Biochemist: Which surface of the target does this binder cover, and what are the sequences?

The target, an antitoxin SocA-like Panacea domain-containing protein from Bacteroidota: MFDIDKSKAINSMLFVLNQLGAEKSDAHKVFKILYFADQKHLVNYGRPITGDTYVKMEYGPVPSFLRNVSEGNEKEGLINKTNKHFLTTSYQYDEEDLSESEVECLKEAIAENKDISFKKLTEKSHDSAWQNAQWRIDYLAMAKAVTNNPDILNYIKINALNEQMCF

The starting design, a 75-residue minibinder: MIEELRRRAREIVRRAASERGVEISEEEVDRFVAYVMKNLELLGKLEGASYESQLRWIALVAMFFVVELRDKRRR

A model of the two together, with the target as the first chain:
Amino acid sequence: MFDIDKSKAINSMLFVLNQLGAEKSDAHKVFKILYFADQKHLVNYGRPITGDTYVKMEYGPVPSFLRNVSEGNEKEGLINKTNKHFLTTSYQYDEEDLSESEVECLKEAIAENKDISFKKLTEKSHDSAWQNAQWRIDYLAMAKAVTNNPDILNYIKINALNEQMCF
Amino acid sequence: MIEELRRRAREIVRRAASERGVEISEEEVDRFVAYVMKNLELLGKLEGASYESQLRWIALVAMFFVVELRDKRRR
Repeated sequence: MFDIDKSKAINSMLFVLNQLGAEKSDAHKVFKILYFADQKHLVNYGRPITGDTYVKMEYGPVPSFLRNVSEGNEKEGLINKTNKHFLTTSYQYDEEDLSESEVECLKEAIAENKDISFKKLTEKSHDSAWQNAQWRIDYLAMAKAVTNNPDILNYIKINALNEQMCF
Repeated sequence: MIEELRRRAREIVRRAASERGVEISEEEVDRFVAYVMKNLELLGKLEGASYESQLRWIALVAMFFVVELRDKRRR
């Protein structure tokens, strides 16, 4: 449906880390914020930010490429785990890699979720897209979890059939 | 009817651009119109092909198109 944009995915995670600060940047919170930001951009602008593959995990959706980045598997030293599950970075996100609409959605997802407990955030992330998935969480299902607008859902379906947006 | 939808698609994307302070060239208008007209058959299969539903869908896509133009120019 949508292909990953690795540069935008990495810079989206860096943006979240830069905004949260070390004391709030546990991996669970970071990944759920990214999920909600992708979901926001999808229904407001017709495409996700990252295009990462979200997989169904016990504590909610997890972006598979960014999980690998967070574990040091894609680029050594970019993201480090500290204090069990906390993520840190010495890098700043690249402003040239995120658009105004993408930053808007990331900021909104951060503001809405940064102070929510692990348990409440998990419950929020157990939306219909997560509940109905077997393994991979489909982007159309992610859109259906937050909107009933047929025009948005039809646009997403049509883009899947064409493999690209007309832009 | 098809030419009327094409005419309305041009009006719609120009209005969407104007409302957002985005300049839009004739080539960009043509690309948008080609996209939405190409996909009217698929839209009809998904939802039915009422004139109102087509215009509503075109208006949504116009907003997405214009925002994408804005974002590409501001990088």

Structural biologist: The binder lays its second and third helices across the target's helix around Tyr155 and the tail ending in Phe167. The third also crosses Asn44 to Arg47 and reaches a polar patch from Ser99 to Ser101. Every structure and binding effect here is a model's prediction, with no experiment behind it.

Biochemist: The first step is D71S with R75A. The binder's Asp71 hydrogen-bonds to the target's Ser99 and Ser101, close to the like-charged Glu100, and its Arg75 sits near the target's Lys8. Would this variant lose grip?

Structural biologist: Yes, its predicted grip loosens greatly, and no reliable bound structure emerges. Both mutations remove possible charge repulsion, but serine may be too short to reach the target's serines.

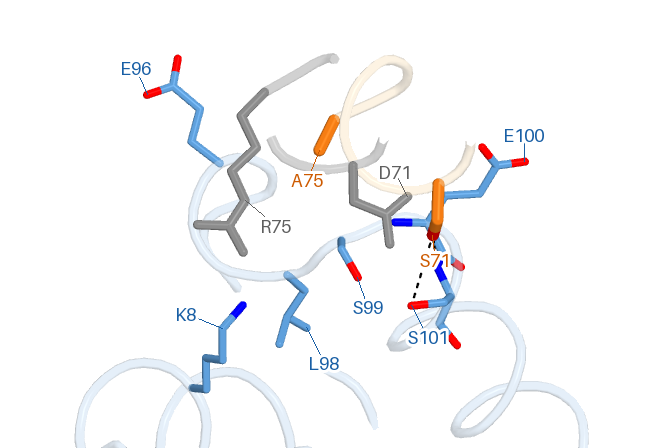
D71S and R75A near target Lys8, Ser99, Glu100 and Ser101, with old side chains gray, new ones orange and target residues blue. In every panel, a dashed line is a polar contact in that particular model; only those that persist from model to model count as bonds in the text.

Biochemist: Back to the start, then. Do Y35Q and V67I hurt or help? The binder's Tyr35 rests on the target's Tyr155 and Cys166 and hydrogen-bonds to Asn159; its Val67 touches target Tyr45.

Structural biologist: They hurt predicted binding badly, leaving the placement uncertain. Glutamine can hydrogen-bond but lacks a broad ring, though the bulkier isoleucine could also be responsible.

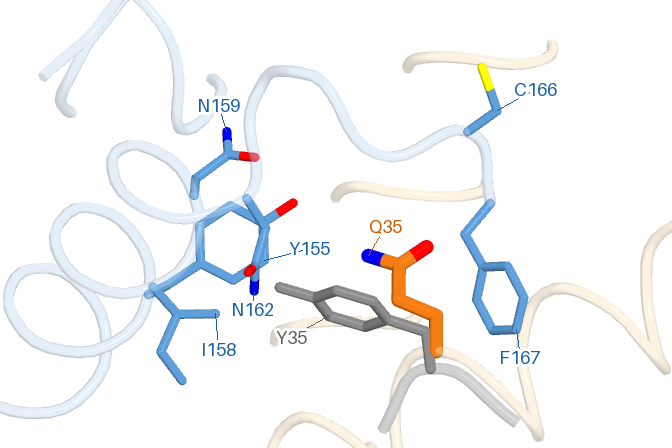
Y35Q beside target Tyr155, Asn159 and Cys166.

Biochemist: Do F65W and K72H make a weaker binder? Its Phe65 lies against the target's Cys166 and Phe167, and its Lys72 grazes Phe167.

Structural biologist: Yes, weaker in the prediction. Both new rings meet Phe167, and Trp65 trades Cys166 for Met165. However, the binder's Asn39 loses its hydrogen bond to target Asn162, so gains at the tail may cost contact elsewhere.

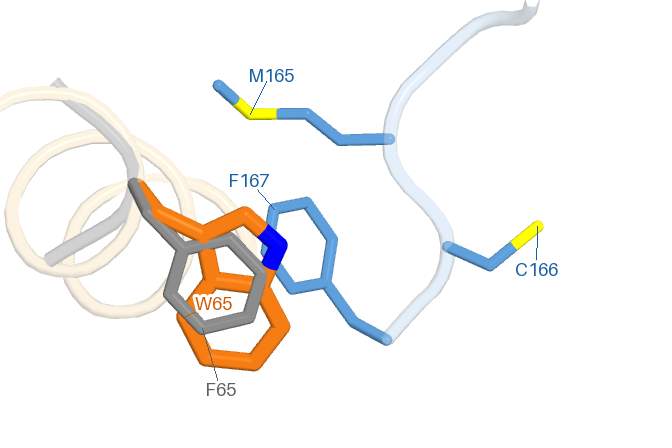
F65W beside target Met165, Cys166 and Phe167.

Biochemist: Are L42Q and M63K bad news? The binder's Leu42 nestles against target Ile158 and Leu161, while its Met63 only brushes target Asn44.

Structural biologist: Yes, computed binding suffers. Gln42 hardly reaches Ile158 or Asn162, and Lys63 still just brushes Asn44. Hydrophobic contact seems to be surrendered with little in return.

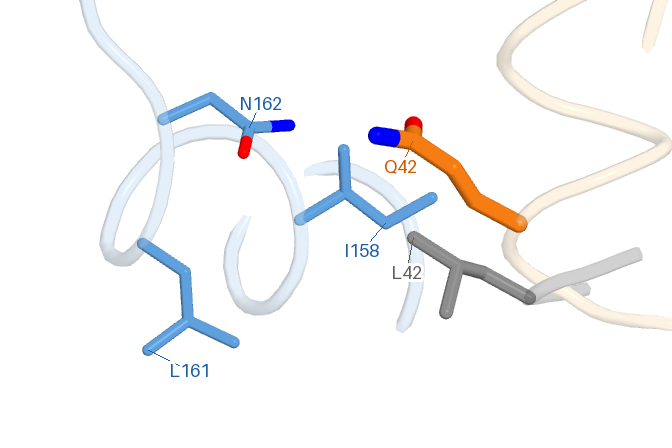
L42Q beside target Ile158, Leu161 and Asn162.

Biochemist: Would Y35L with L60E loosen the grip? The binder's Tyr35 has its contacts with Tyr155, Cys166 and Asn159, and its Leu60 covers target Asp151 and Ile152.

Structural biologist: Yes, the expected loss is large, with no dependable pose. Leucine lacks tyrosine's ring and hydroxyl, and glutamate would bring negative charge beside Asp151. Either could explain it.

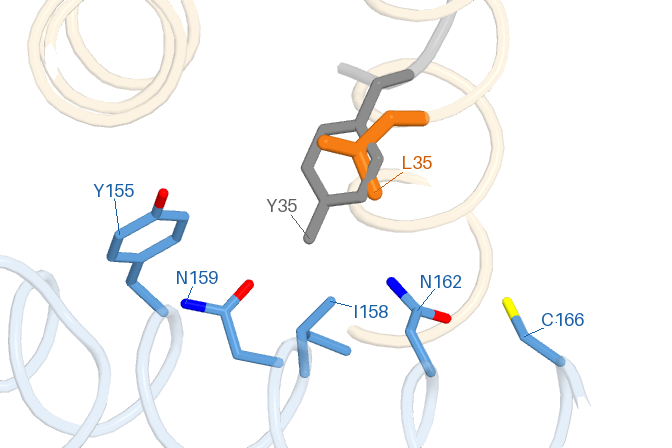
Y35L beside target Tyr155, Asn159 and Cys166.

Biochemist: Say whether V61M with R74N hurts or helps. The binder's Val61 touches target Tyr155, and its Arg74 forms a salt bridge with target Glu100.

Structural biologist: It hurts severely in the model, which cannot place the binder confidently. Asparagine cannot keep a salt bridge, and the longer methionine may crowd Tyr155.

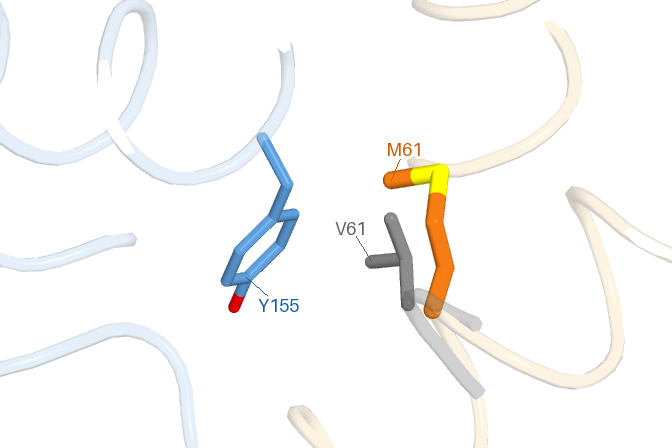
V61M beside target Tyr155.

Biochemist: Do Y35V and E68D weaken it? Besides the binder's Tyr35, over Tyr155 and Cys166, this changes its Glu68, which pairs with target Arg47 and touches Phe167.

Structural biologist: Yes, predicted binding is weaker. Both new residues touch Phe167, but the Asn159 hydrogen bond and Arg47 salt bridge vanish. Aspartate keeps the charge yet apparently lacks the reach. The starting design remains the current lead.

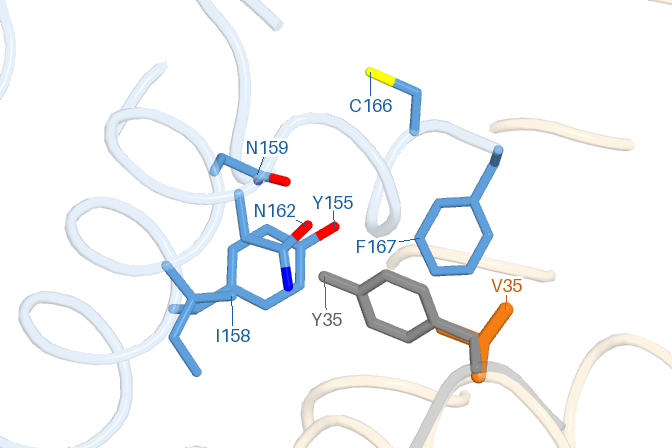
Y35V beside target Tyr155, Asn159 and Phe167.

Biochemist: What about L42Q and M63K together with W57F? The binder's Leu42 touches Ile158 and Leu161, Met63 skims Asn44, and Trp57 spans target Asp151, Tyr155 and Ile158. Bad news?

Structural biologist: No, good news: predicted binding rises, and all three enter the current lead. Phe57 keeps Asp151 and Tyr155, Gln42 hydrogen-bonds to Asn162, and Lys63 bonds to the Asn44 backbone and touches Tyr45. Since L42Q and M63K fare worse by themselves, W57F makes the difference in this background. Its smaller ring may let the helices settle better.

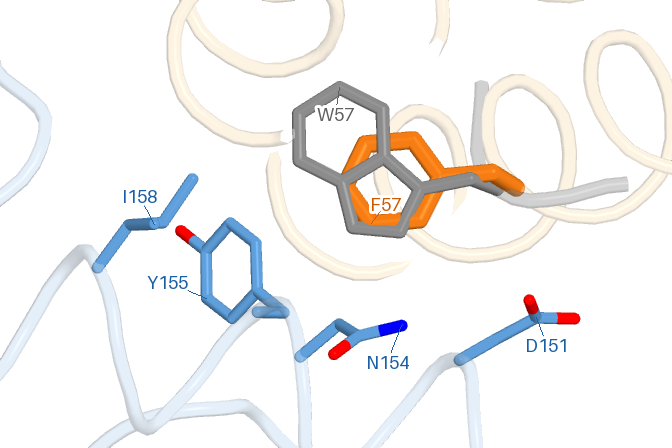
W57F beside target Asp151, Asn154, Tyr155 and Ile158.

Biochemist: Would that lead lose grip with F65W and D71E? Its Phe65 now touches target Phe167, and its Asp71 hydrogen-bonds to target Ser99.

Structural biologist: No, the modelled grip stays about the same, and neither is kept. Trp65 adds Met165, but Glu71 touches Ser99 without bonding, and the binder's Lys63 loses its backbone hydrogen bond. The changes may cancel.

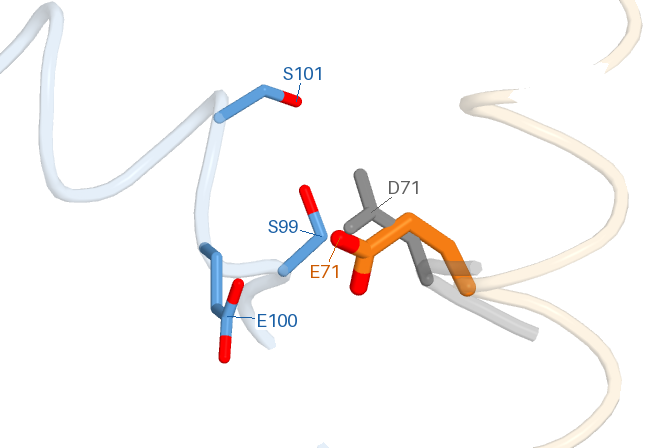
D71E beside target Ser99, Glu100 and Ser101.

Biochemist: Do K45L, L69A and R70F hurt or help? The binder's Lys45, in a loop, and Leu69 only graze target Asn154 and Phe167 respectively; its Arg70 forms a salt bridge with Glu100.

Structural biologist: They hurt greatly, by prediction, and no convincing complex forms. Replacing a charge partner of Glu100 with an oily ring is the obvious suspect, though it isn't isolated.

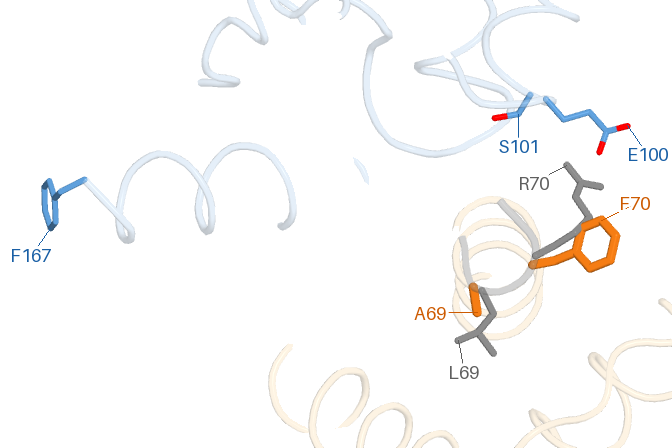
R70F and L69A near target Glu100, Ser101 and Phe167.

Biochemist: Do K45A and L69I, at those same lightly touching binder positions, make it weaker?

Structural biologist: No, computed binding is essentially unchanged, and the lead stands. Neither new residue holds a steady contact, while the binder's Arg75 gains a hydrogen bond to the target's Glu96 backbone. These peripheral positions seem to tolerate such modest changes.

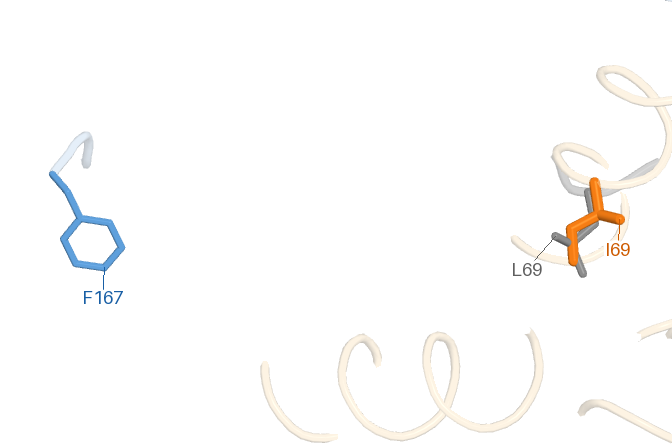
L69I beside target Phe167.

Biochemist: Are R31L, F64Y and L69F bad news? The binder's Arg31 leans on target Phe167, Leu69 grazes it, and Phe64 sits among target Asn44, Tyr45, Gly46 and Tyr155.

Structural biologist: Yes, predicted binding suffers heavily. Tyr64 adds a hydrogen bond to the target's Val43 backbone and Phe69 meets Phe167, but Leu31 nearly lets go and the binder's Tyr35 loses its Asn159 bond. Burying a hydroxyl may be costly, though the contacts don't explain so large a drop.

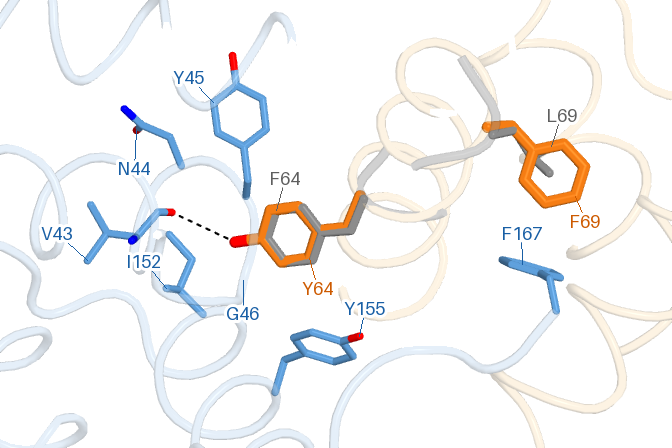
F64Y and L69F near target Val43, Tyr45, Tyr155 and Phe167.

Biochemist: Would L43F with L69D cost grip? The binder's Leu43 lies on target Asn154 and Ile158, and Leu69 is at the edge of Phe167.

Structural biologist: Yes, the predicted grip loosens sharply, without a trustworthy pose. Phenylalanine may be too bulky there, and aspartate is a poor helix former and a poor neighbor for an aromatic ring.

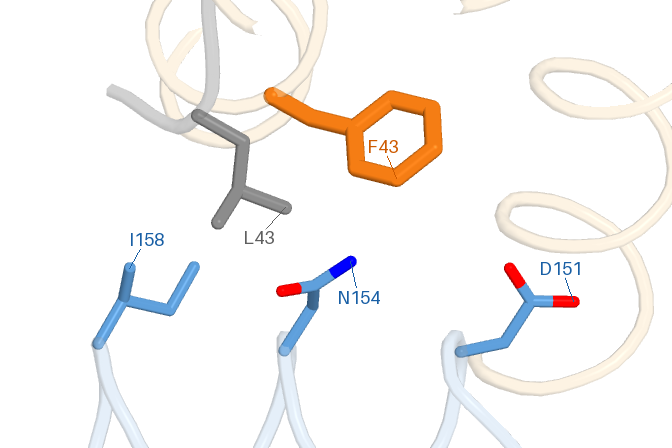
L43F, laid onto the earlier design's pose, beside target Asp151, Asn154 and Ile158.

Biochemist: Do A49S and F57W hurt or help? The binder's Ala49, in a loop, has no steady contact; its Phe57 touches target Asp151 and Tyr155.

Structural biologist: They hurt a great deal in the model. Ser49 stays clear of the target, and Trp57 adds Asn154 and Ile158, but the binder's Tyr35 loses a hydrogen bond to Tyr155 and its Asn39 leaves Ile158. This again suggests that the larger ring disturbs its neighbors, although A49S may contribute.

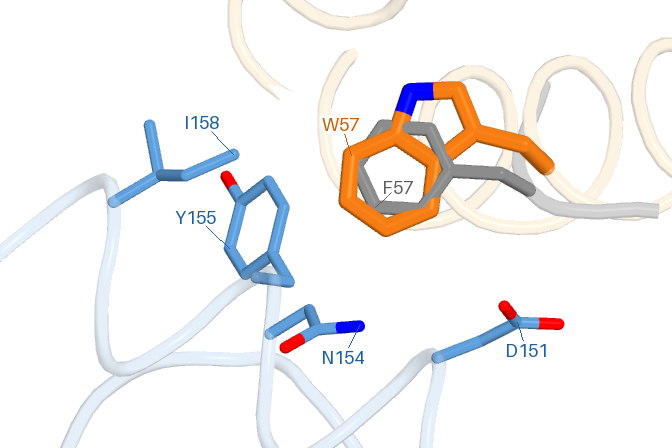
F57W beside target Asp151, Asn154, Tyr155 and Ile158.

Biochemist: Do K45M and L60T make a weaker binder? Its Lys45 skims target Asn154, and its Leu60 covers Asp151 and Ile152.

Structural biologist: No, a stronger one by prediction, and both join the current lead. Met45 still skims Asn154, Thr60 keeps both partners, and the binder's Phe57 gains Asn154, though Lys63 loses its backbone bond. Small, uncharged threonine may suit this half-polar spot, but neither mutation is isolated.

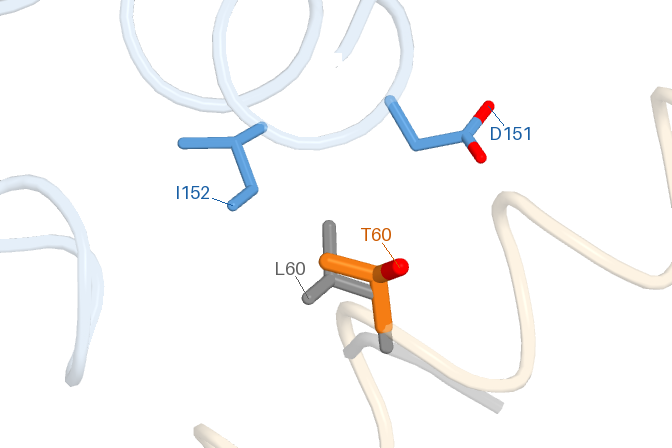
L60T beside target Asp151 and Ile152.

Biochemist: On this lead, are F65W and D71E bad news? The binder's Phe65 touches Phe167, and its Asp71 hydrogen-bonds to Ser99 and Ser101.

Structural biologist: No, good news: expected binding rises, and both carry forward. Trp65 spreads over Met165, Cys166 and Phe167 and hydrogen-bonds to the Cys166 backbone. Glu71 keeps both serine bonds and adds one to the Ser101 backbone. This pair is neutral without K45M and L60T, which may shift the binder enough for the larger side chains to fit.

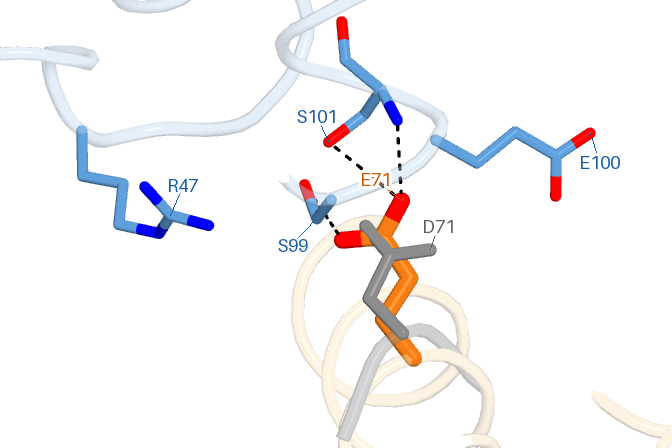
D71E beside target Ser99, Glu100 and Ser101.

Biochemist: Would R31E, V61T and E68L loosen the grip? The binder's Arg31 hydrogen-bonds to the Phe167 backbone, Val61 touches Tyr155, and Glu68 pairs with Arg47 while touching Met165 and Phe167.

Structural biologist: Yes, drastically, the model predicts. Thr61 keeps Tyr155, but Glu31 loses steady contact and Leu68 merely grazes Tyr155. Losing both the salt bridge and the bond to the tail probably matters most.

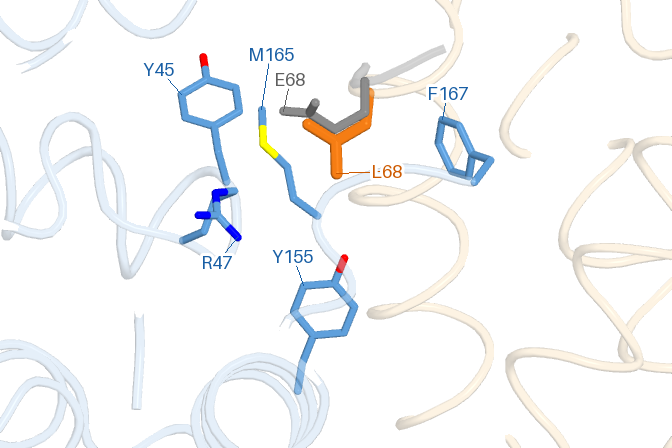
E68L near target Arg47, Tyr155, Met165 and Phe167.

Biochemist: Do K38G and E71Q hurt or help? The binder's Lys38 forms a salt bridge with target Glu163, and its Glu71 bonds to Ser99 and Ser101.

Structural biologist: They hurt predicted binding, so neither is kept. Gln71 holds Ser101 but loses Ser99. Gly38 gives up the salt bridge and may also destabilize its helix.

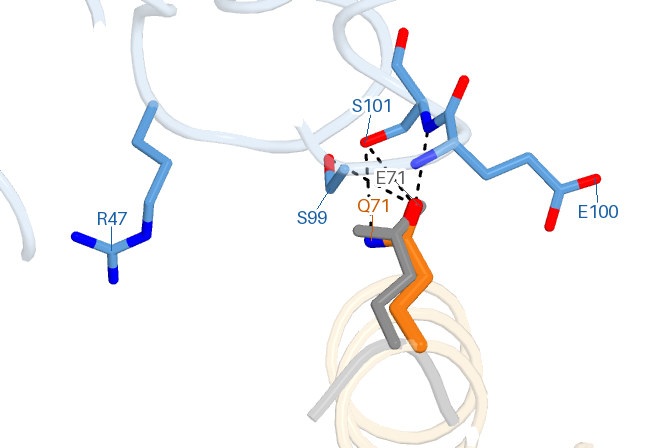
E71Q beside target Ser99, Glu100 and Ser101.

Biochemist: Which design is best overall?

Structural biologist: The one carrying L42Q, K45M, W57F, L60T, M63K, F65W and D71E. Its predicted binding is far better than the start's, with a confidently modelled interface.

Its sequence: MIEELRRRAREIVRRAASERGVEISEEEVDRFVAYVMKNLEQLGMLEGASYESQLRFIATVAKFWVVELREKRRR

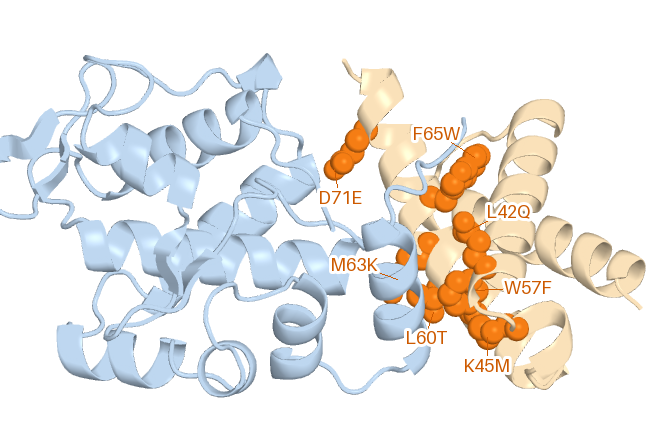
The final complex, target pale blue and binder pale orange, with side chains that differ from the start as orange spheres.

Biochemist: So what does this target want from a binder?

Structural biologist: The predictions favor an aromatic core sized to fit. The binder's Tyr35, Phe57 and Phe64 gather around the target's Tyr155 with compact Val61, while Leu43 covers Ile158 and Thr60 meets Asp151 and Ile152. Trp65 suits the target's tail, provided the rest of the binder accommodates it.

Around that core, they favor polar side chains with enough reach: binder Arg56 to target Asp151, Glu68 to Arg47, Lys38 to Glu163, Arg74 to Glu100, Glu71 to Ser99 and Ser101, and Arg31 to the Phe167 backbone.

They disfavor variants that remove the ring at binder position 35, add bulk at 43, 57 or 61, put an acid at 60, shorten 68 or 71, or strip the arginines at 70 and 74. Because these mutations come in groups, most single-position preferences remain inferences.